# Designing a nanobody against HPr

The target is the phosphocarrier protein HPr from Bacillales: MKTQQFTVVDPLGIHARPASQLVAKATPFASSIEIRTEEKAANLKSILGVMGLALKQGSQFTLVVEGEDEEQALAALTTLITEMGLAQ

The starting binder is a nanobody, numbered sequentially along its chain: DVQLVESGGGLVNPGGSLRLSCAASGRTSDIYEMGWFRQAPGKEREFVVAITRRGITYDAVSLEGRFTISRDNAKNTVYLQINSLRPEDTAVYYCASVDYSSVYGVFSRGSIDYWGQGTLVTVSS

A model of the two together, with the target as the first chain:
């Protein structure tokens, strides 16, 4: 199990476009991938779930990745999140 | 366009079960994912569960399996089975869908493509 915490820096938060990019990146990995806050959690492979979190600029979230390819999955998601300027 | 119509809401006793239906019509071949949200009085709408066209399901971790989604492809209908009902489950339950094109599209503030009108579930105390 691997985890990484982030803080949303995108002024629009995790809106539909970044949400769809995260879901598309996460889906091919075999690992389970959750996005968690203090109050909510969602599967990162579900666009409805991710959009339902309604994360805003300044929100903290943690990716929780568990499975055979967990290291590769977390690395790929961290790179995507950083490169699109979504979170740090 | 897609139209979503929920049914099956009502008054139930604690510990009971209820099955909600969401019938989809219109351009249903465009749907990537369907699911359920709920909104309790004074609270924000929250995600409950979703299912993709291929039958892969995702649920909100906090609801711990009391909510099960299933799909009847022949009827373009998804069902929400709610078991072990508690007063805290009292809410308006909404069906929602997202099109394939919206996986690549741009939305502001988490817009979902289509919503039903909602169906009220009341669990007596």
């Amino acid at each position: 199990m691997k985890t990484q915490q982030f803080t949303v820096v995108d002024p629009l938060g995790i809106h539909a476009r970044p949400a769809s990019q995260l879901v598309a990146k996460a889906t091919p990995f075999a690992s389970s991938i959750e996005i968690r806050t203090e109050e909510k959690a969602a599967n990162l492979k579900s666009i409805l779930g991710v959009m339902g979190l309604a994360l805003k600029q300044g929100s903290q979230f943690t990716l929780v990745v568990e499975g055979e390819d967990e290291e590769q999955a977390l690395a790929a998601l961290t790179t995507l999140i950083t490169e699109m300027g979504l979170a740090q | 366009d897609v139209q979503l119509v929920e049914s099956g809401g009502g008054l139930v006793n604690p510990g009971g079960s209820l099955r909600l239906s969401c019938a989809a019509s219109g351009r249903t071949s465009d749907i990537y994912e369907m699911g359920w949200f709920r909104q309790a009085p004074g609270k924000e709408r929250e995600f409950v569960v979703a299912i993709t066209r291929r039958g892969i399901t995702y649920d909100a971790v906090s609801l711990e399996g009391r909510f099960t989604i299933s799909r009847d492809n022949a009827k373009n209908t998804v069902y929400l089975q709610i078991n072990s009902l508690r007063p805290e489950d009292t809410a308006v339950y909404y069906c929602a869908s997202v099109d394939y094109s919206s996986v690549y599209g741009v939305f502001s503030r988490g817009s979902i493509d289509y919503w039903g009108q909602g169906t009220l579930v009341t669990v007596s105390s």

Every structure and binding outcome here is computed rather than measured.

1. The binder's Glu33, in CDR1, hydrogen-bonds to the target's Ser46 and to the backbone of Ile47 and Leu48, and lies against all three. Would Glu33→Leu make the binder better? Probably not; it is predicted to be worse. The variant has no reliable placement on the target. Leucine cannot accept hydrogen bonds, so it likely gives up a polar anchor.

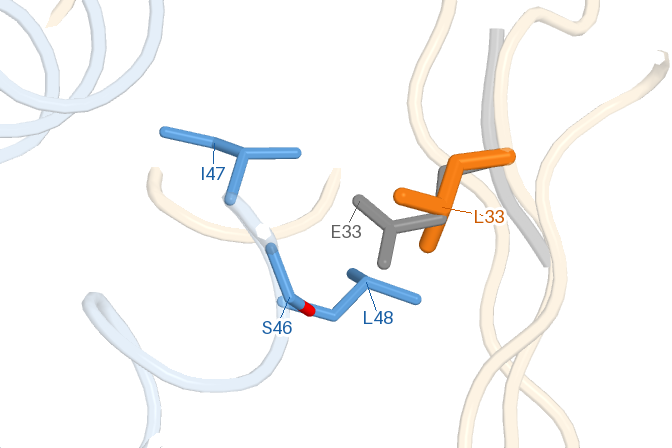
Glu33→Leu overlaid on the earlier pose, with the old side chain gray, the new one orange and target Ser46, Ile47 and Leu48 blue. Dashes in these pictures mark polar contacts in a single prediction; a bond that most other predictions lack is treated as absent in the text.

2. The starting design is still the current lead, with its Glu33 bonded to the target's Ser46–Leu48 stretch. Does Glu33→Tyr reduce how well the binder holds on? Yes, the predicted hold is reduced, and no dependable pose emerges. Tyrosine can hydrogen-bond, but a hydroxyl on a bulky ring is probably a poor substitute for a carboxylate facing backbone NH groups.

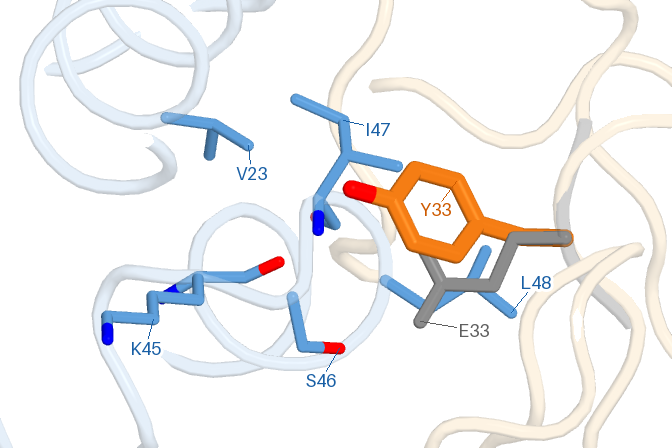
Glu33→Tyr overlaid on the earlier pose, beside target Val23, Lys45, Ser46, Ile47 and Leu48.

3. In the binder's CDR3, Ser102 grazes the target's Ser20, and Ser108 grazes its His15. True or false: Ser102→Tyr together with Ser108→Thr makes a weaker binder. True, it is predicted to be weaker, and its position on the target becomes uncertain. Both edits add bulk that might disturb the loop, but their effects cannot be separated.

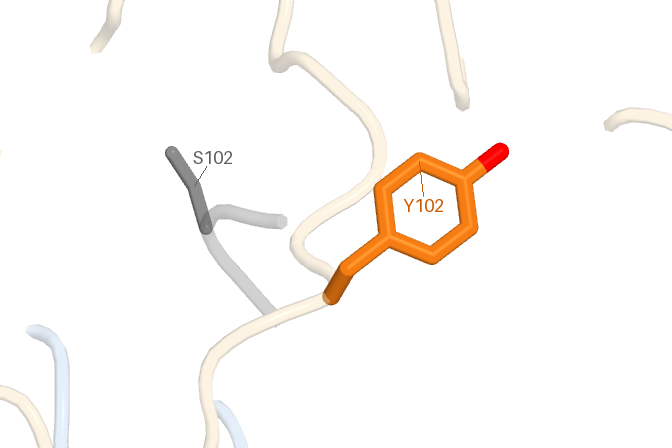
Ser102→Tyr overlaid on the earlier pose, with no target residue near enough to draw.

4. The binder's Ile112, late in CDR3, rests against the target's Leu48. If Ile112→Asp were made, would binding suffer? Yes, predicted binding suffers, and the variant finds no convincing pose. Aspartate puts a charge beside a greasy leucine and probably loses the close hydrophobic fit that isoleucine provides.

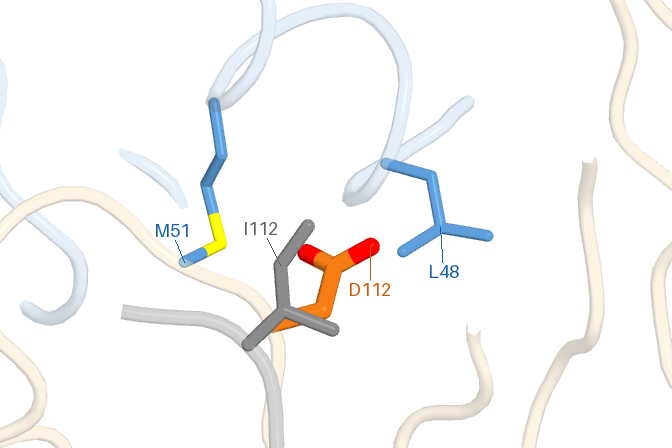
Ile112→Asp overlaid on the earlier pose, beside target Leu48 and Met51.

5. The binder's Gly110, in CDR3, lightly contacts the target's His15, Ala16 and Met51. Which direction does affinity move with Gly110→Ser? Sharply upward in the prediction, and this design becomes the current lead. Ser110 itself only brushes His15 and Met51. In the framework, binder Glu44 now meets target Lys40, though it also nears the like-charged Glu39, and binder Phe47 trades target Leu48 for Ala42. Binder Val103 loses its backbone hydrogen bond and packing with target Ser20. These contacts do not clearly explain the gain; serine may restrain a loop that glycine leaves flexible.

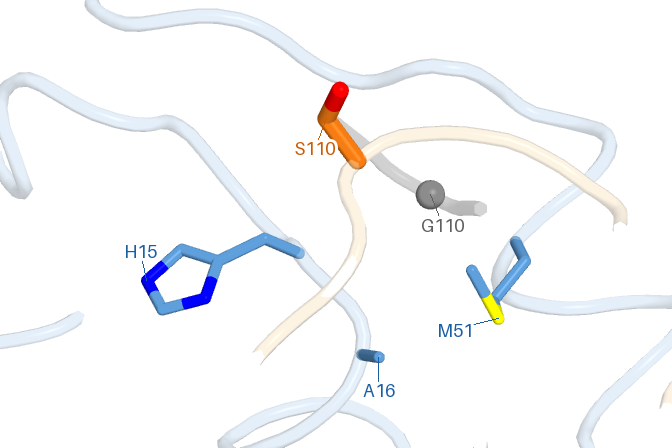
Gly110→Ser with target His15, Ala16 and Met51.

6. In the current lead, which carries Ser110, the binder's Val103 in CDR3 sits against the target's Ile47. Compare the Val103→Tyr variant with the current lead: which binds more tightly? The current lead, by a wide predicted margin. The variant cannot be placed with confidence. A compact valine suits contact with isoleucine, and the longer, partly polar tyrosine may not fit the same space.

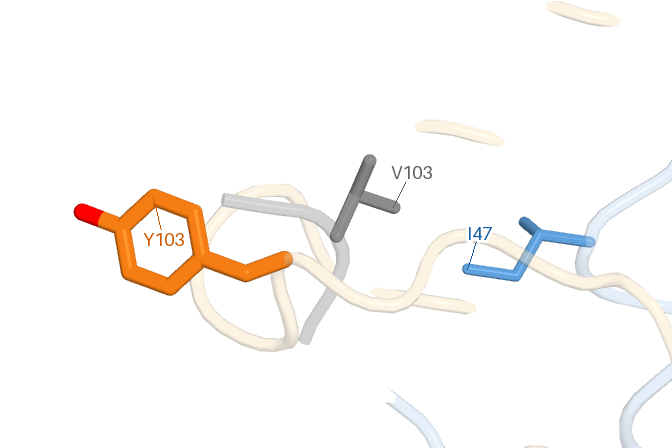
Val103→Tyr overlaid on the earlier pose, beside target Ile47.

7. The binder's Ser110 makes only glancing contact with the target's His15 and Met51. Would Ser110→Phe make the binder better? Probably not; it is predicted to be far worse. Phe110 skims target Ser20 and Met51, while binder Ser108 stops resting against target His15. The like-charge pairing of binder Glu44 with target Glu39 disappears, but that does not rescue the design. The large ring probably displaces the loop without finding a good seat of its own.

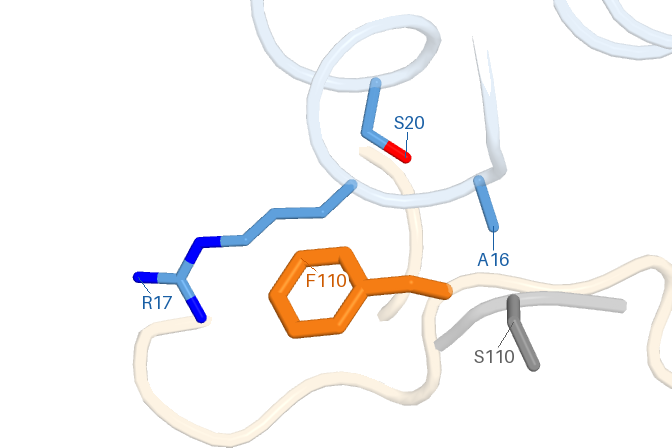
Ser110→Phe with the old binder overlaid on the new pose, beside target Ala16, Arg17 and Ser20.

8. The binder's Tyr58, in CDR2, lies against the target's Asn43, Lys45 and Ser46, and its Ser111, in CDR3, brushes target Met51. Do Tyr58→His and Ser111→Phe together loosen the binder's hold? No, the predicted hold becomes firmer, and this design takes over as the current lead, keeping Ser110. His58 retains the tyrosine's contacts and adds a hydrogen bond to the backbone of Lys45, while Phe111 still only brushes Met51. A smaller ring with polar nitrogens plausibly suits this polar patch, but neither edit is tested alone, so the credit belongs to the pair.

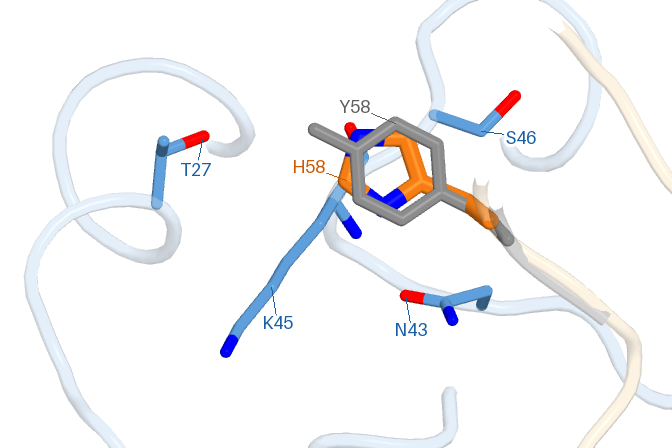
Tyr58→His with target Thr27, Asn43, Lys45 and Ser46.

9. The binder's Gly105, in CDR3, hydrogen-bonds through its backbone to the target's Arg17. True or false: Gly105→Lys weakens the binder. True, and the predicted loss is large, with no trustworthy pose remaining. Glycine allows backbone shapes that other residues resist, and the loop may need one here. Lysine's positive charge near arginine could add to the difficulty.

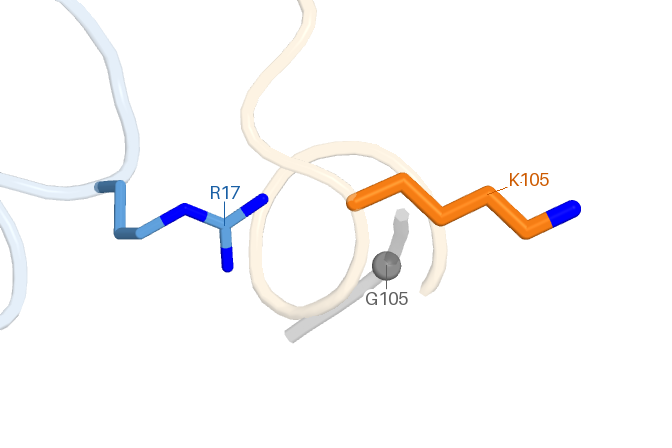
Gly105→Lys overlaid on the earlier pose, beside target Arg17.

10. The binder's Tyr32, in CDR1, leans on the target's Ile47, while its Gly105 has the backbone bond to target Arg17. If Tyr32→Phe and Gly105→Leu were made together, would binding suffer? Yes, severely in the prediction, and the binding arrangement becomes uncertain. Phenylalanine keeps the ring and removes only a hydroxyl, so adding a side chain at 105 is the likelier cause, although this pair cannot establish that.

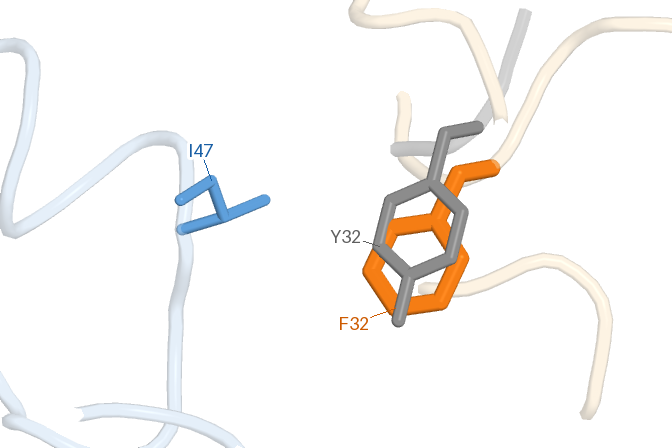
Tyr32→Phe with target Ile47.

11. In the current lead, the binder's Glu33 still bonds to target Ser46 and the Ile47–Leu48 backbone, and its Phe111 grazes target Met51. Which direction does affinity move with Glu33→Asn plus Phe111→Glu? Steeply downward, as modelled, with no reliable pose. Asparagine is shorter than glutamate and uncharged, so it may fail to sustain those bonds, while Glu111 would bring a charge near a nonpolar methionine. Either edit could be responsible.

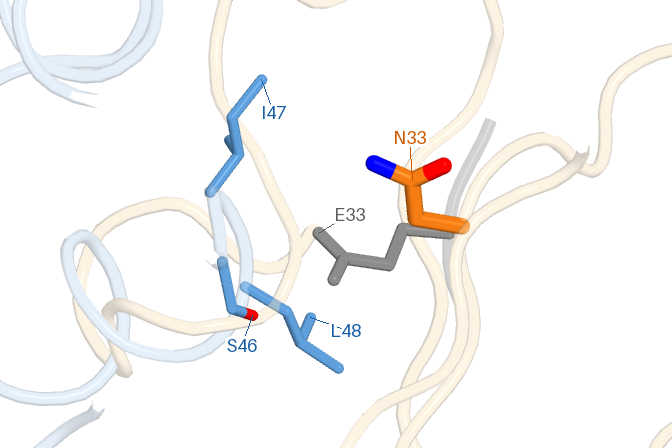
Glu33→Asn overlaid on the earlier pose, beside target Ser46, Ile47 and Leu48.

12. At the two ends of the binder's CDR3, Ser97 just reaches the target's Leu48, and Ile112 nestles against its Leu48, Met51 and Gly52. Compare the variant carrying Ser97→Gly and Ile112→Phe with the current lead: which binds more tightly? The current lead is expected to, by far. The pose shifts, and neither new residue keeps a consistent target contact. Binder Glu44 leaves target Lys40, and binder Phe47 exchanges target Ala42 and Ser46 for Leu48. New contacts from binder His58 to target Asn43 and from binder Val98 to target Ile47 do not compensate. The ring may fit poorly where isoleucine sat, or glycine may loosen the loop's base.

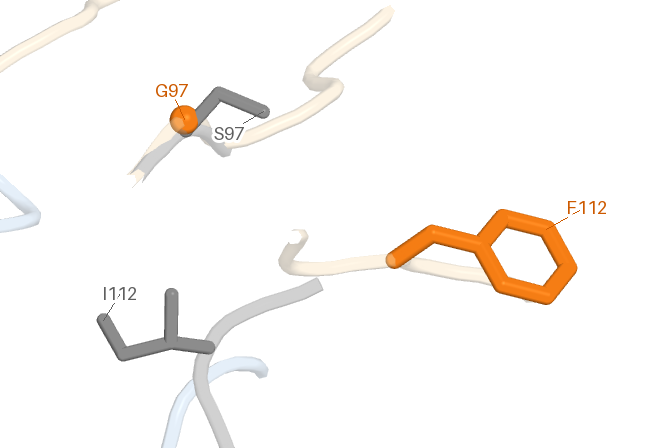
Ile112→Phe and Ser97→Gly with the old binder overlaid on the new pose and no target residue near enough to draw.

13. The binder's Tyr32 contacts the target's Ile47, and the neighboring Glu33 bonds to the target's Ser46–Leu48 stretch. Would Tyr32→Asp with Glu33→Arg make the binder better? Probably not; the prediction is much worse and offers no credible pose. Aspartate removes a ring from a hydrophobic contact, and arginine puts a hydrogen-bond donor where an acceptor seems to be needed. Both are plausible causes.

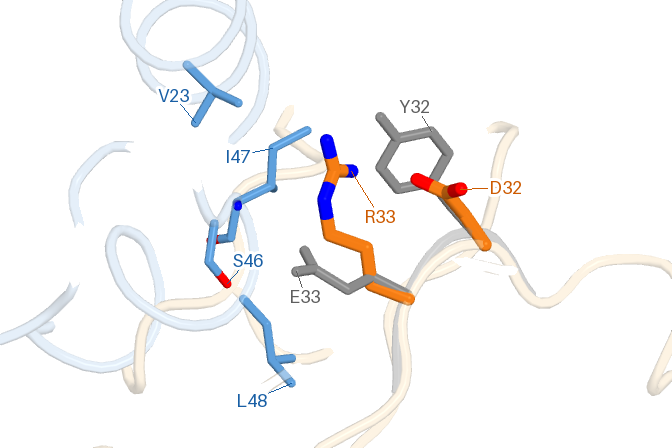
Glu33→Arg and Tyr32→Asp overlaid on the earlier pose, beside target Val23, Ser46, Ile47 and Leu48.

14. The current lead retains Gly105 and its backbone bond to the target's Arg17. Does Gly105→Tyr reduce how well the binder holds on? Yes, the predicted hold is reduced. Tyr105 makes no lasting target contact, binder Val106 loses its backbone bond to Arg17, and binder Ser108 loses both its hydrogen bond and its packing with target His15. Binder Val98 gains target Met51, and binder Phe111 gains target Ile14 and His15, but these are not enough. Since lysine and tyrosine each do harm alone, the loop's shape probably depends on glycine here.

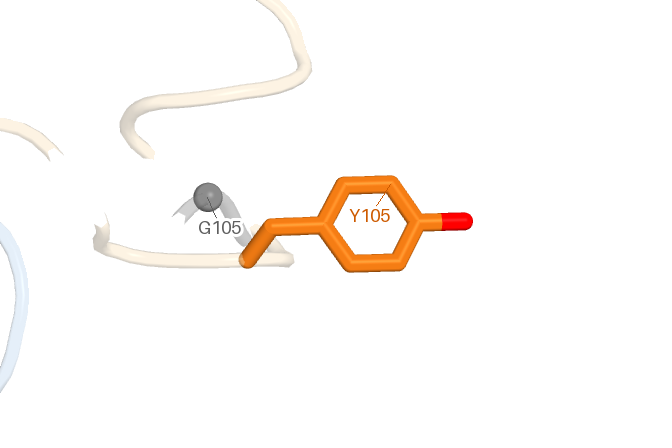
Gly105→Tyr, with no target residue near enough to draw.

15. The binder's Glu33 touches target Ser46 and Leu48, and hydrogen-bonds to Ser46 and the Ile47–Leu48 backbone. True or false: Glu33→His makes a weaker binder. True, it is predicted to be far weaker, with no well-defined pose. Histidine is polar, but like every other replacement tried here it lacks the negatively charged carboxylate, which probably allows these bonds to form together.

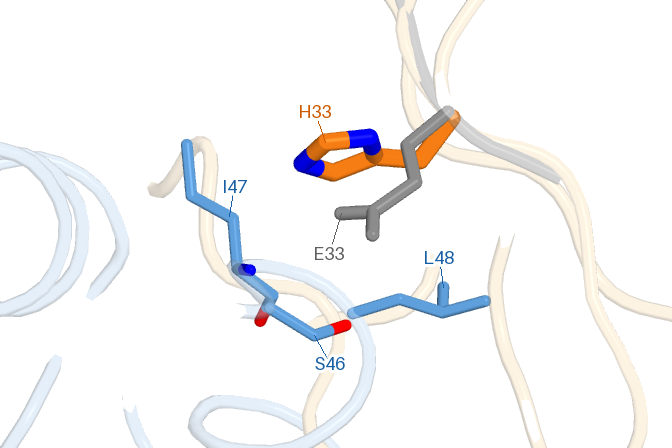
Glu33→His overlaid on the earlier pose, beside target Ser46, Ile47 and Leu48.

16. The binder's Ser97 skims the target's Leu48. Its Ser108 lies against target His15 and Arg17, hydrogen-bonding to His15 and to the backbone of Ala16 and Arg17. If Ser97→Leu and Ser108→Gln were made, would binding suffer? Yes, predicted binding suffers greatly. The pose moves, Leu97 has no stable target contact, and Gln108 merely grazes Arg17. Binder Glu44 and Phe47 exchange contacts as in design 12, while binder Val98 reaches target Ile47 and binder Phe111 reaches target Ser20. Glutamine may be too long to reproduce serine's close bonds, though the edit at 97 could also drive the shift.

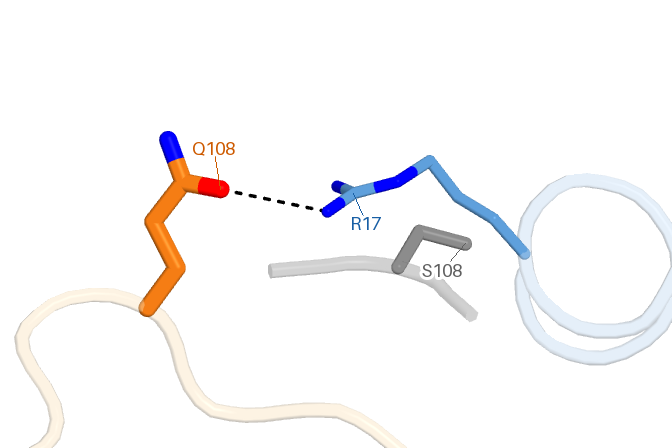
Ser108→Gln with the old binder overlaid on the new pose, beside target Arg17.

The best overall is design 8, which carries Gly110→Ser, Tyr58→His and Ser111→Phe. It is predicted to bind far better than the starting design, and its modelled interface is moderately confident.

Its sequence is: DVQLVESGGGLVNPGGSLRLSCAASGRTSDIYEMGWFRQAPGKEREFVVAITRRGITHDAVSLEGRFTISRDNAKNTVYLQINSLRPEDTAVYYCASVDYSSVYGVFSRSFIDYWGQGTLVTVSS

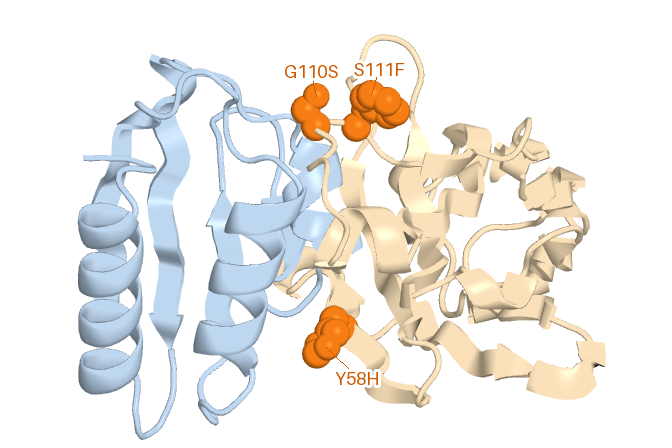
The whole final complex, with the target pale blue, the binder pale orange and the side chains that differ from the start as orange spheres.

Against HPr, the predictions favor a polar anchor surrounded by hydrophobic contacts. The anchor is the binder's Glu33, whose carboxylate bonds to target Ser46 and the Ile47–Leu48 backbone. Around it, binder Tyr32 and Val103 meet target Ile47, while binder Phe37, Ala50, Val98 and Ile112 surround target Leu48. Compact nonpolar side chains appear to suit 103 and 112.

Along the target's His15–Arg17 stretch, the predictions favor small CDR3 residues: glycine at 105, serine's short hydroxyl at 108, and serine over either glycine or phenylalanine at 110. These may help the backbone of binder Gly105, Val106 and Arg109 reach its hydrogen-bond partners. On the other flank, binder His58 bonds to the backbone of target Lys45 and is favored in combination with Phe111. Binder Glu44 also forms a salt bridge with target Lys40, though that position is never varied.

The predictions argue against replacing the binder's Glu33, putting aspartate at 112, or adding bulk at 103, 105 or 110. Edits at 32, 97, 102 and 108 appear only in pairs that fare worse, so the case against each is less certain.